Acyl carrier protein from Falseniella ignava presents a mixed chemical problem. The largely helical site considered here is crowded with aspartates and glutamates, yet leucine, valine and methionine side chains lie among them. A binder that covers those greasy groups also displaces water from the charges next door.

The target sequence: MNENSETYTVVRDMIVERFGVEEEKVAPSMTFDDLGADSLDVVELVMDIEDRFDIQFDDDRIGELNNIADAIDYIEELKGA

The starting antibody Fv, with its heavy and light variable domains: VH: QVQLVQSGAEVKKPGSSVKVSCKASGGSISDTRVSWVRQAPGQGLEWMGWISATSGIINYAQKFQGRVIITADESSNTAYMELNSLKSEDTAVYYCAKAPGRSSYYSELSSPRILAIWGQGTMVTVSS VL: DIVLTQTPLSLPVSLGDQASISCRSSQSLSELRAILTRHWYLQKPGQSPKLLIYKLSNRASGVPDRFSGSGSGTDFTLKISRVEAEDLGVYFCSQAPSPRVWTFGAGTKLELK

The two are predicted to dock like this:
């Protein structure tokens, strides 16, 4: 999906920048625990994503996101709404 | 260390437009978003919108949607705010503001929602 | 629409007094989002606003430790333990919980009696 590829690329670049991981090691199945992210890190990333895509995450849904793929799916859901 | 220098005061007639410039020095206009905030005489602060020069993403406050145009020119290191169809209520000081860049000294302040750096303000007076 | 109600709007003090300025949001936020999106600015006479407190309780560079920020729920507070002449001006609370929702309080003028 071109839109999914575009969203993934943007979010991957944000993750690389924030967490200092190698771009090639970022994958959709990667969890936030794999990144060493605590709850504050995740909310800060979410706020950057909200600004980039002009969307608003539901705070209850943030806790339900297990990996990068879950985040991408939710971003696409919010872009479509 | 980044400084934002704005264009000079302007006097405008109702129905006209104004374009205020905001030039960065000691850093890049594009490393973080540029926000525009205005303050009518004796009043509080009112957010107008922001631009990310790197991504080209722009957000406007609902009140100004359709009247404000925010742009940036990376080659001149300058952001602009244009407000159209001016009314006397638009008499205000207009500020540009931004977070500092991705310098390691201020990384926690690089959030675009934290306005650590402010221009000196541009007074726009709208009168007949 | 989201409103920040700032009280008091005018706060007359003597130098050396304690001062407390309150800000109440009409919107409830999660604890972490509330912490990350609530800030304070000081505008001294004839100057641009300056960042004072960010992310609820962190002092910006150069801000003396007599300034402190705190909050819970919909309420957040700025305190000055001993007011000095350089502290006079207008204090604005702010909250920016989403890309298009950026709100400032009406301001509190801290001034000499």

Every structure and outcome here is computed, and none comes from an assay. A script chooses the mutations, and each step is compared with the best design so far, called the working design. Numbering is sequential along each chain and follows no antibody scheme. Binder residues are labelled heavy or light, and all others belong to the target.

## Step 1: Heavy 55 and 59, light 33

Glycine goes in place of heavy Ser55, arginine in place of heavy Asn59, and glutamate in place of light Arg33. The original heavy residues only graze Arg52 and Asp54, respectively, while light Arg33, in CDR-L1, forms salt bridges with Glu50 and Asp59.

Under these mutations, predicted binding is far worse, and they are dropped. The variant cannot be placed on the target with confidence. Repulsion between the new glutamate and the target's acids is a plausible cause, though the other mutations may contribute.

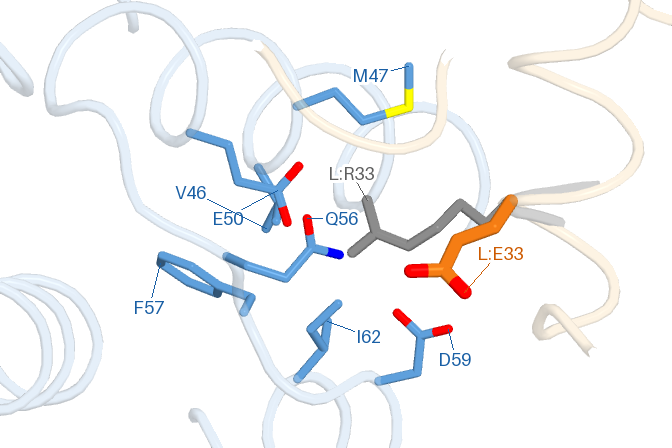
Glutamate (orange) in place of light Arg33 (gray), laid onto the earlier pose, with target residues including Glu50 and Asp59 in blue. These views use one predicted model apiece and draw its polar contacts as dashes; the discussion ignores those that don't recur across predictions.

## Step 2: Light 32

Next comes alanine in place of light Leu32, a CDR-L1 residue resting against Ser39 and Val43.

The short version: likely better binding, so alanine joins the working design. It still touches Val43, and neighbouring light Arg33 gains a hydrogen bond to the Phe57 backbone. A smaller side chain may let the loop settle more comfortably.

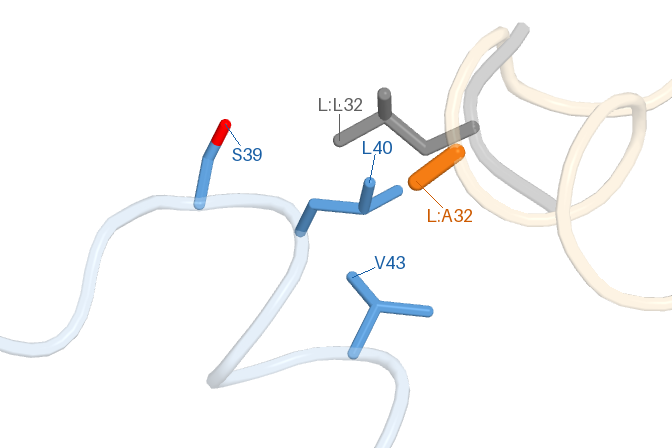
Alanine in place of light Leu32, with target Ser39, Leu40 and Val43.

## Step 3: Heavy 55 and 57, light 97

This step puts tyrosine in place of heavy Ser55 and arginine in place of heavy Ile57, both in CDR-H2, plus glutamine in place of light Pro97 in CDR-L3. The isoleucine lies against Phe53 and Asp54, while the serine skims Arg52 and the proline skims Glu50.

The modelled interaction gains strength over the working design, and all three mutations carry forward. The tyrosine leans on Arg52, the arginine pairs with Asp54 and hydrogen-bonds to the Arg52 backbone, and the glutamine just reaches Gln56. Giving Asp54 a charged partner could explain the gain, but no mutation is tested alone.

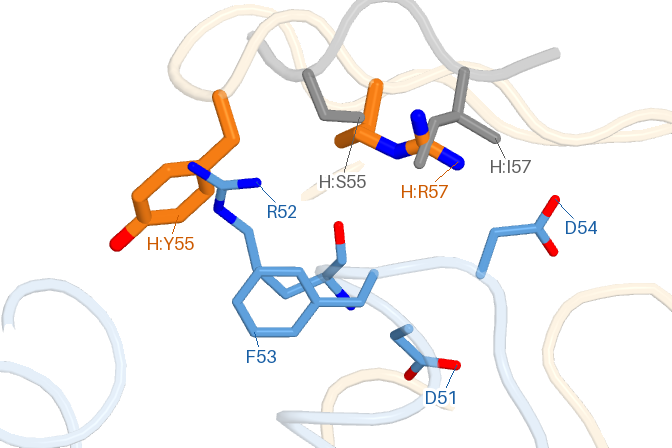
Arginine in place of heavy Ile57 and tyrosine in place of heavy Ser55, with target Arg52 and Asp54.

## Step 4: Heavy 106 and 112, light 33

CDR-H3 receives tryptophan in place of heavy Tyr106 and tyrosine in place of heavy Pro112, alongside lysine in place of light Arg33. The old tyrosine touches Arg18 and hydrogen-bonds to the backbones of Glu17 and Gly20. The proline meets Asp48, and the arginine holds Glu50, Asp59 and the Phe57 backbone.

With this trio, computed binding suffers badly, and the working design stands. The tryptophan finds no lasting contact, and the new tyrosine only brushes Asp48 and Asp51. Lysine keeps the salt bridges but loses the backbone bond and the packing against Asp59. Arginine's shape may matter, although the CDR-H3 mutations could equally be responsible.

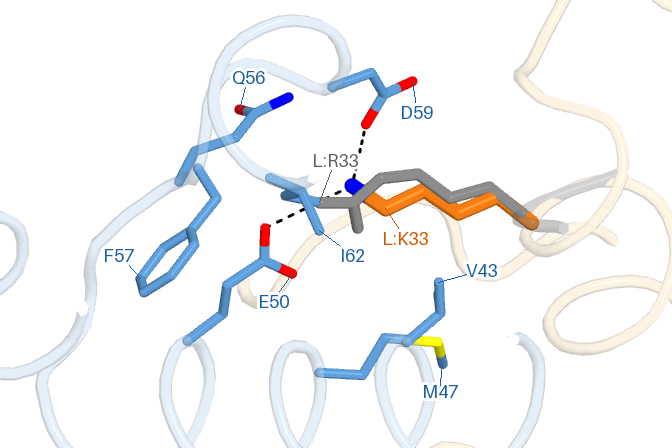
Lysine in place of light Arg33, with target Glu50, Phe57 and Asp59.

## Step 5: Heavy 106

Phenylalanine in place of heavy Tyr106 removes the hydroxyl from the residue that contacts Glu17, Arg18 and Gly20.

This probably makes no difference to predicted binding, and tyrosine stays. The new ring only grazes Glu17, suggesting that the lost hydrogen bonds are worth little more than bonds to water.

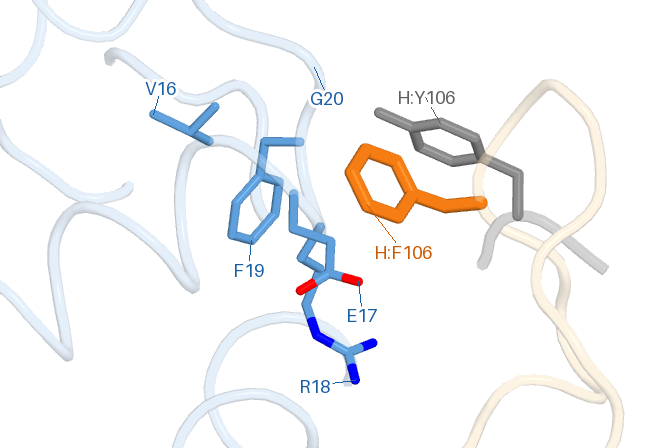
Phenylalanine in place of heavy Tyr106, with target Glu17, Arg18 and Gly20.

## Step 6: Heavy 55

Glutamine goes in place of heavy Tyr55, which rests on Arg52.

With this mutation, the complex is expected to form about as readily, so tyrosine remains. Glutamine also lies against Arg52, a contact that apparently needs no aromatic ring.

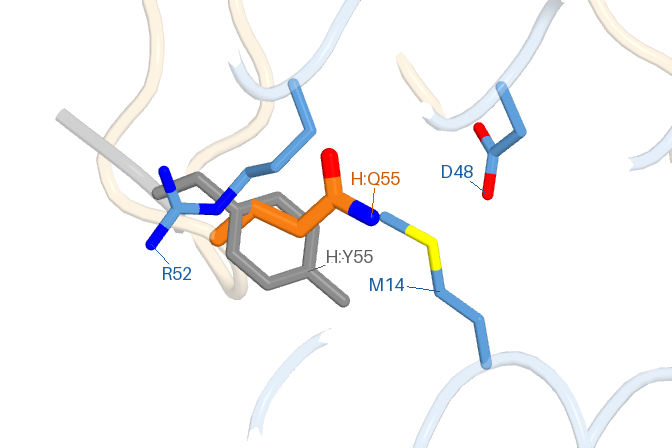
Glutamine in place of heavy Tyr55, with target Met14, Asp48 and Arg52.

## Step 7: Heavy 57 and 110, light 32

Isoleucine returns in place of heavy Arg57 and leucine in place of light Ala32, together with tyrosine in place of heavy Ser110 in CDR-H3. The arginine engages Arg52 and Asp54, the alanine touches Val43, and the serine hardly reaches Arg18 and Glu44.

Under this combination, modelled binding is worse, and nothing is kept. Tyrosine meets Arg18 and leucine spans Ser39, Leu40 and Val43. Isoleucine touches Arg52 but gives up the backbone bond and the Asp54 salt bridge. Either reversion could plausibly cost binding, and the tyrosine's effect cannot be separated from theirs.

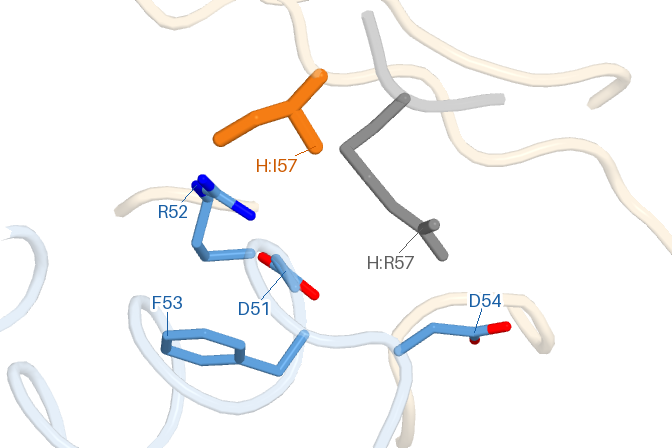
Isoleucine in place of heavy Arg57, with target Arg52, Phe53 and Asp54.

## Step 8: Light 96

In CDR-L3, tyrosine goes in place of light Ala96, which has no consistent contact with the target.

In short, the prediction is better binding, and tyrosine enters the working design. It presses against Asp51 and hydrogen-bonds to it, while heavy Arg113 trades a salt bridge with Glu50 for one with Glu44. The longer side chain probably helps by bringing a donor to a carboxylate that alanine cannot reach.

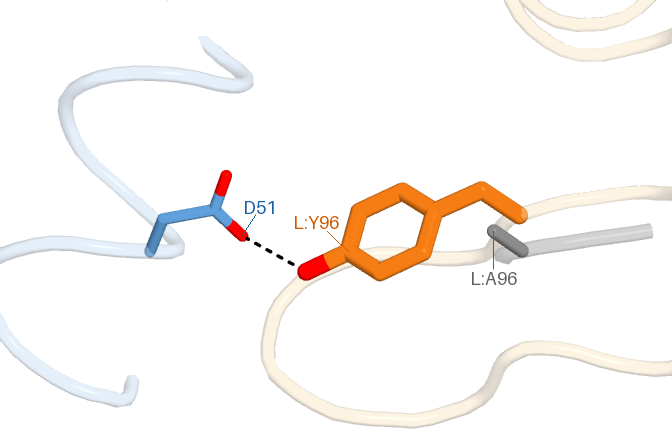
Tyrosine in place of light Ala96, with target Asp51.

## Step 9: Light 32, 36 and 98

Here leucine goes in place of light Ala32, methionine in place of light Leu36, and valine in place of light Ser98. The alanine touches Val43, and light Leu36 nestles among Leu40, Val43, Glu44 and Met47. The serine hydrogen-bonds to Glu50 and, through its backbone, to Gln56.

The predicted interaction loses much of its strength against the working design, so the set is discarded. Leucine adds contact with Ser39 and Leu40, but methionine misses Val43 and Met47. Valine meets Met47 and Glu50 without serine's hydrogen bonds, and heavy Arg57 loses its salt bridge. These losses may add up.

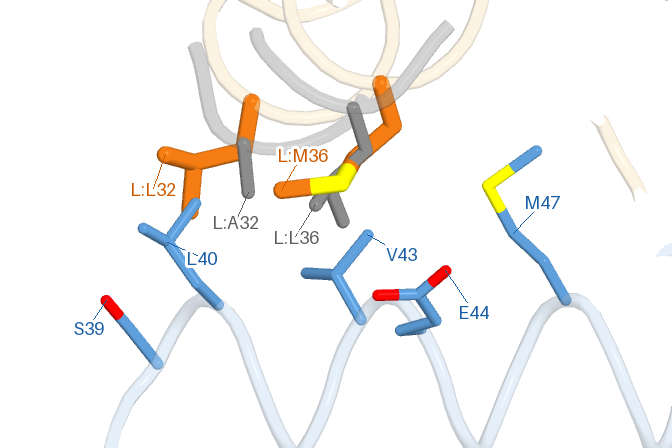
Methionine in place of light Leu36 and leucine in place of light Ala32, with target Leu40, Val43 and Met47.

## Step 10: Light 33

Methionine in place of light Arg33 puts a long, neutral side chain where arginine pairs with Glu50 and Asp59.

As for binding, it suffers greatly in the model, and arginine stays. Methionine settles against Met47, the salt bridges vanish, and the binder shifts on the target. This lone mutation suggests that the charge pairing anchors the whole pose.

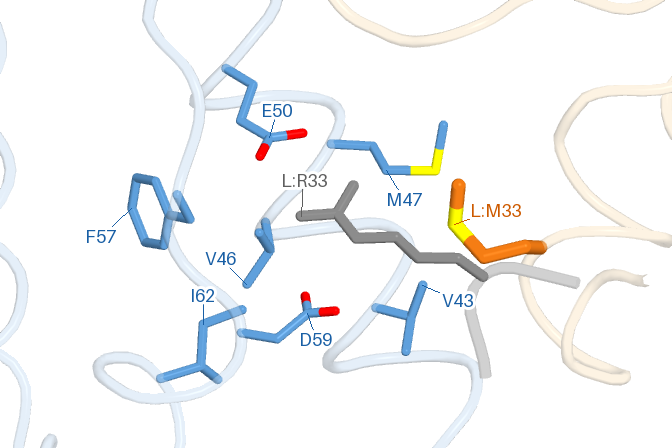
Methionine in place of light Arg33, with target Met47, Glu50 and Asp59.

## Step 11: Light 99

Arginine goes in place of light Pro99, a CDR-L3 residue lying against Asp54.

This probably impairs binding, according to the prediction, and proline is retained. Arginine does form a salt bridge with Asp54, but heavy Trp50 and heavy Asn59 lose contacts with Asp51, and heavy Tyr55 leaves Met14. Asp54 already has positive partners, so another may not repay the disturbance.

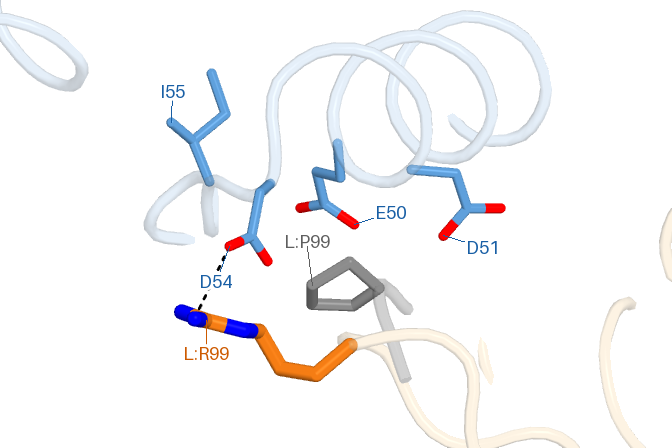
Arginine in place of light Pro99, with target Glu50, Asp51 and Asp54.

## Step 12: Heavy 106

Glycine in place of heavy Tyr106 removes a side chain that, by now, has no stable hold on the target.

If the binder takes this mutation, its complex is predicted to form about as readily, and the working design is unchanged. Glycine makes no lasting contact either. As with phenylalanine, the result suggests that this position contributes little.

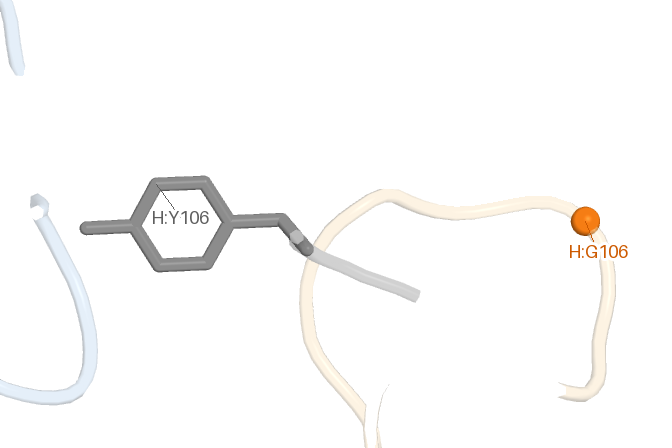
Glycine in place of heavy Tyr106, with the old binder laid onto the new pose and no target residue close enough to draw.

## Step 13: Heavy 59

Leucine goes in place of heavy Asn59, which hydrogen-bonds from CDR-H2 to the Asp51 backbone.

Under this mutation, computed binding is essentially unaffected, and asparagine stays. Leucine rests on Asp54, heavy Arg57 gains a bond to the Arg52 backbone, and light Ser98 releases Glu50 and Gln56. The gains and losses may cancel.

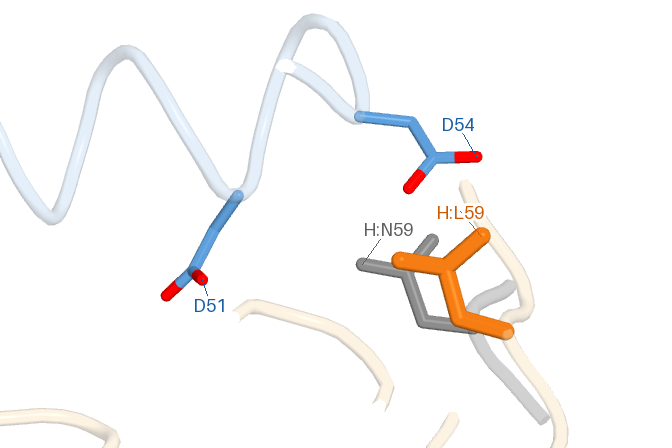
Leucine in place of heavy Asn59, with target Asp51 and Asp54.

## Step 14: Heavy 55

Phenylalanine goes in place of heavy Tyr55, which now lies against Met14 and Arg52.

The short version: likely no change in predicted binding, so tyrosine remains. Phenylalanine keeps those contacts, adds Asp48 and hydrogen-bonds through its backbone to Arg52. Taken with glutamine, it points to a tolerant position.

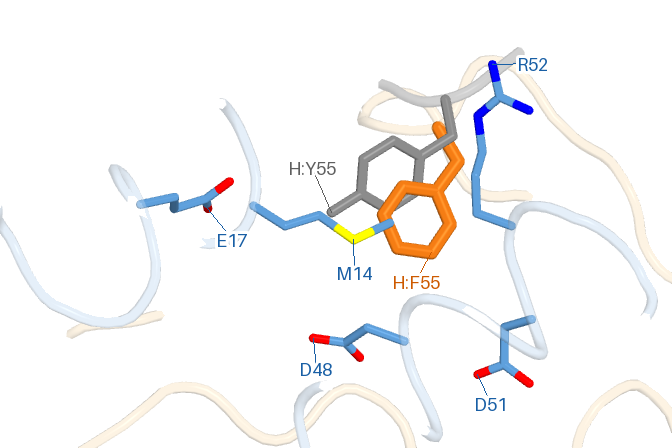
Phenylalanine in place of heavy Tyr55, with target Met14, Asp48 and Arg52.

## Step 15: Light 33

Tryptophan in place of light Arg33 swaps the partner of Glu50 and Asp59 for a broad aromatic ring.

The computed interaction is far weaker than the working design's, and the mutation is dropped. No reliable pose emerges, so its contacts are unknown. Like methionine, tryptophan lacks the positive charge that this spot seems to need.

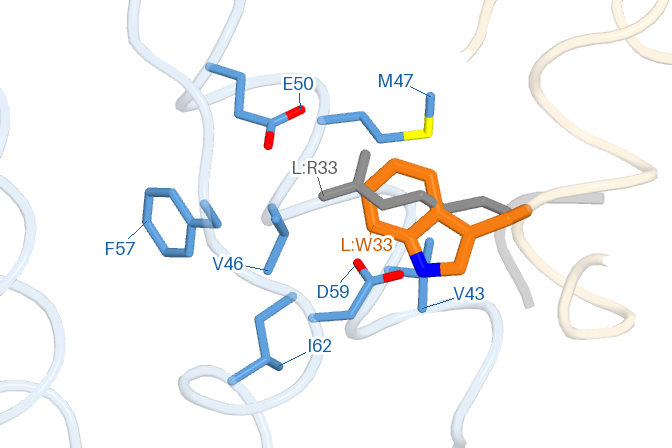
Tryptophan in place of light Arg33, with target Met47, Glu50 and Asp59.

## Step 16: Heavy 33

In CDR-H1, histidine goes in place of heavy Arg33, which lies against Asp51 and forms a salt bridge with it.

On this mutation, the prediction is that binding is about unaffected, and arginine is kept. Histidine hydrogen-bonds to Asp51, perhaps enough for a carboxylate that has other partners.

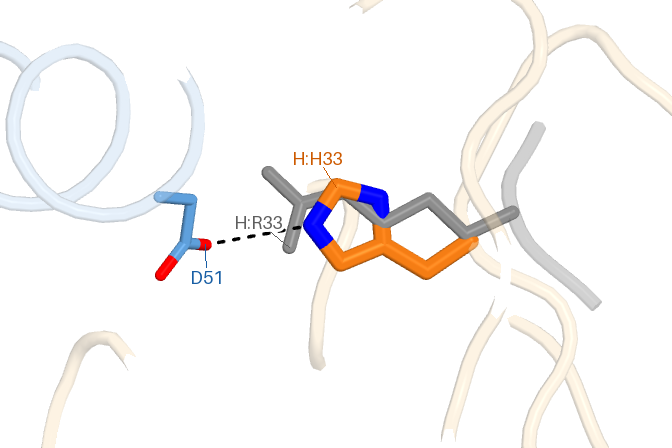
Histidine in place of heavy Arg33, with target Asp51.

## What this target wants

The best design overall: VH: QVQLVQSGAEVKKPGSSVKVSCKASGGSISDTRVSWVRQAPGQGLEWMGWISATYGRINYAQKFQGRVIITADESSNTAYMELNSLKSEDTAVYYCAKAPGRSSYYSELSSPRILAIWGQGTMVTVSS VL: DIVLTQTPLSLPVSLGDQASISCRSSQSLSEARAILTRHWYLQKPGQSPKLLIYKLSNRASGVPDRFSGSGSGTDFTLKISRVEAEDLGVYFCSQYQSPRVWTFGAGTKLELK

It carries heavy Tyr55, heavy Arg57, light Ala32, light Tyr96 and light Gln97. It is predicted to bind far better than the start, with a confidently modelled interface.

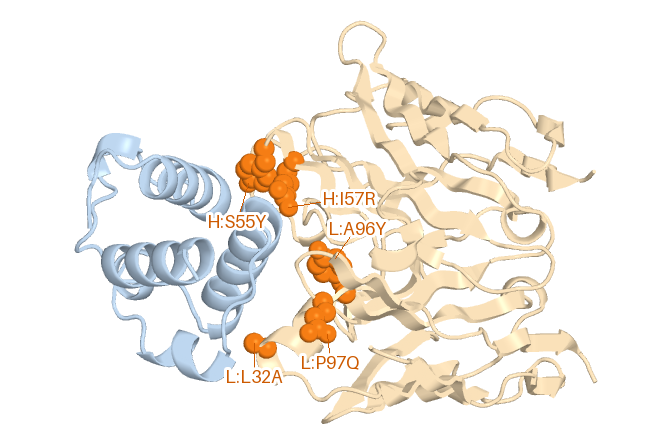
The final complex, with the target pale blue, the binder pale orange and side chains that differ from the start as orange spheres.

The predictions favor well-placed positive charges facing the target's acids. The clearest case is light Arg33, between Glu50 and Asp59. Heavy Arg57 and light Arg100 pair with Asp54, heavy Arg113 with Glu44, Asp48 and Asp51, heavy Arg102 with Glu17, and light Lys55 with Glu44, though none of these is tested alone.

They also favor a hydrogen-bonding tyrosine at light 96, reaching Asp51, and a small side chain at light 32, beside Val43. Light Leu36 covers the greasy patch of Leu40, Val43 and Met47, and light Ser98 bonds to Glu50. Both look worth keeping, although they are only changed together. Heavy 33, 55, 59 and 106 tolerate the single mutations tried.

Above all, the predictions argue against removing the charge at light 33. They also disfavor leucine at light 32 and arginine in place of light Pro99: even on so acidic a surface, an extra salt bridge can come with weaker predicted binding.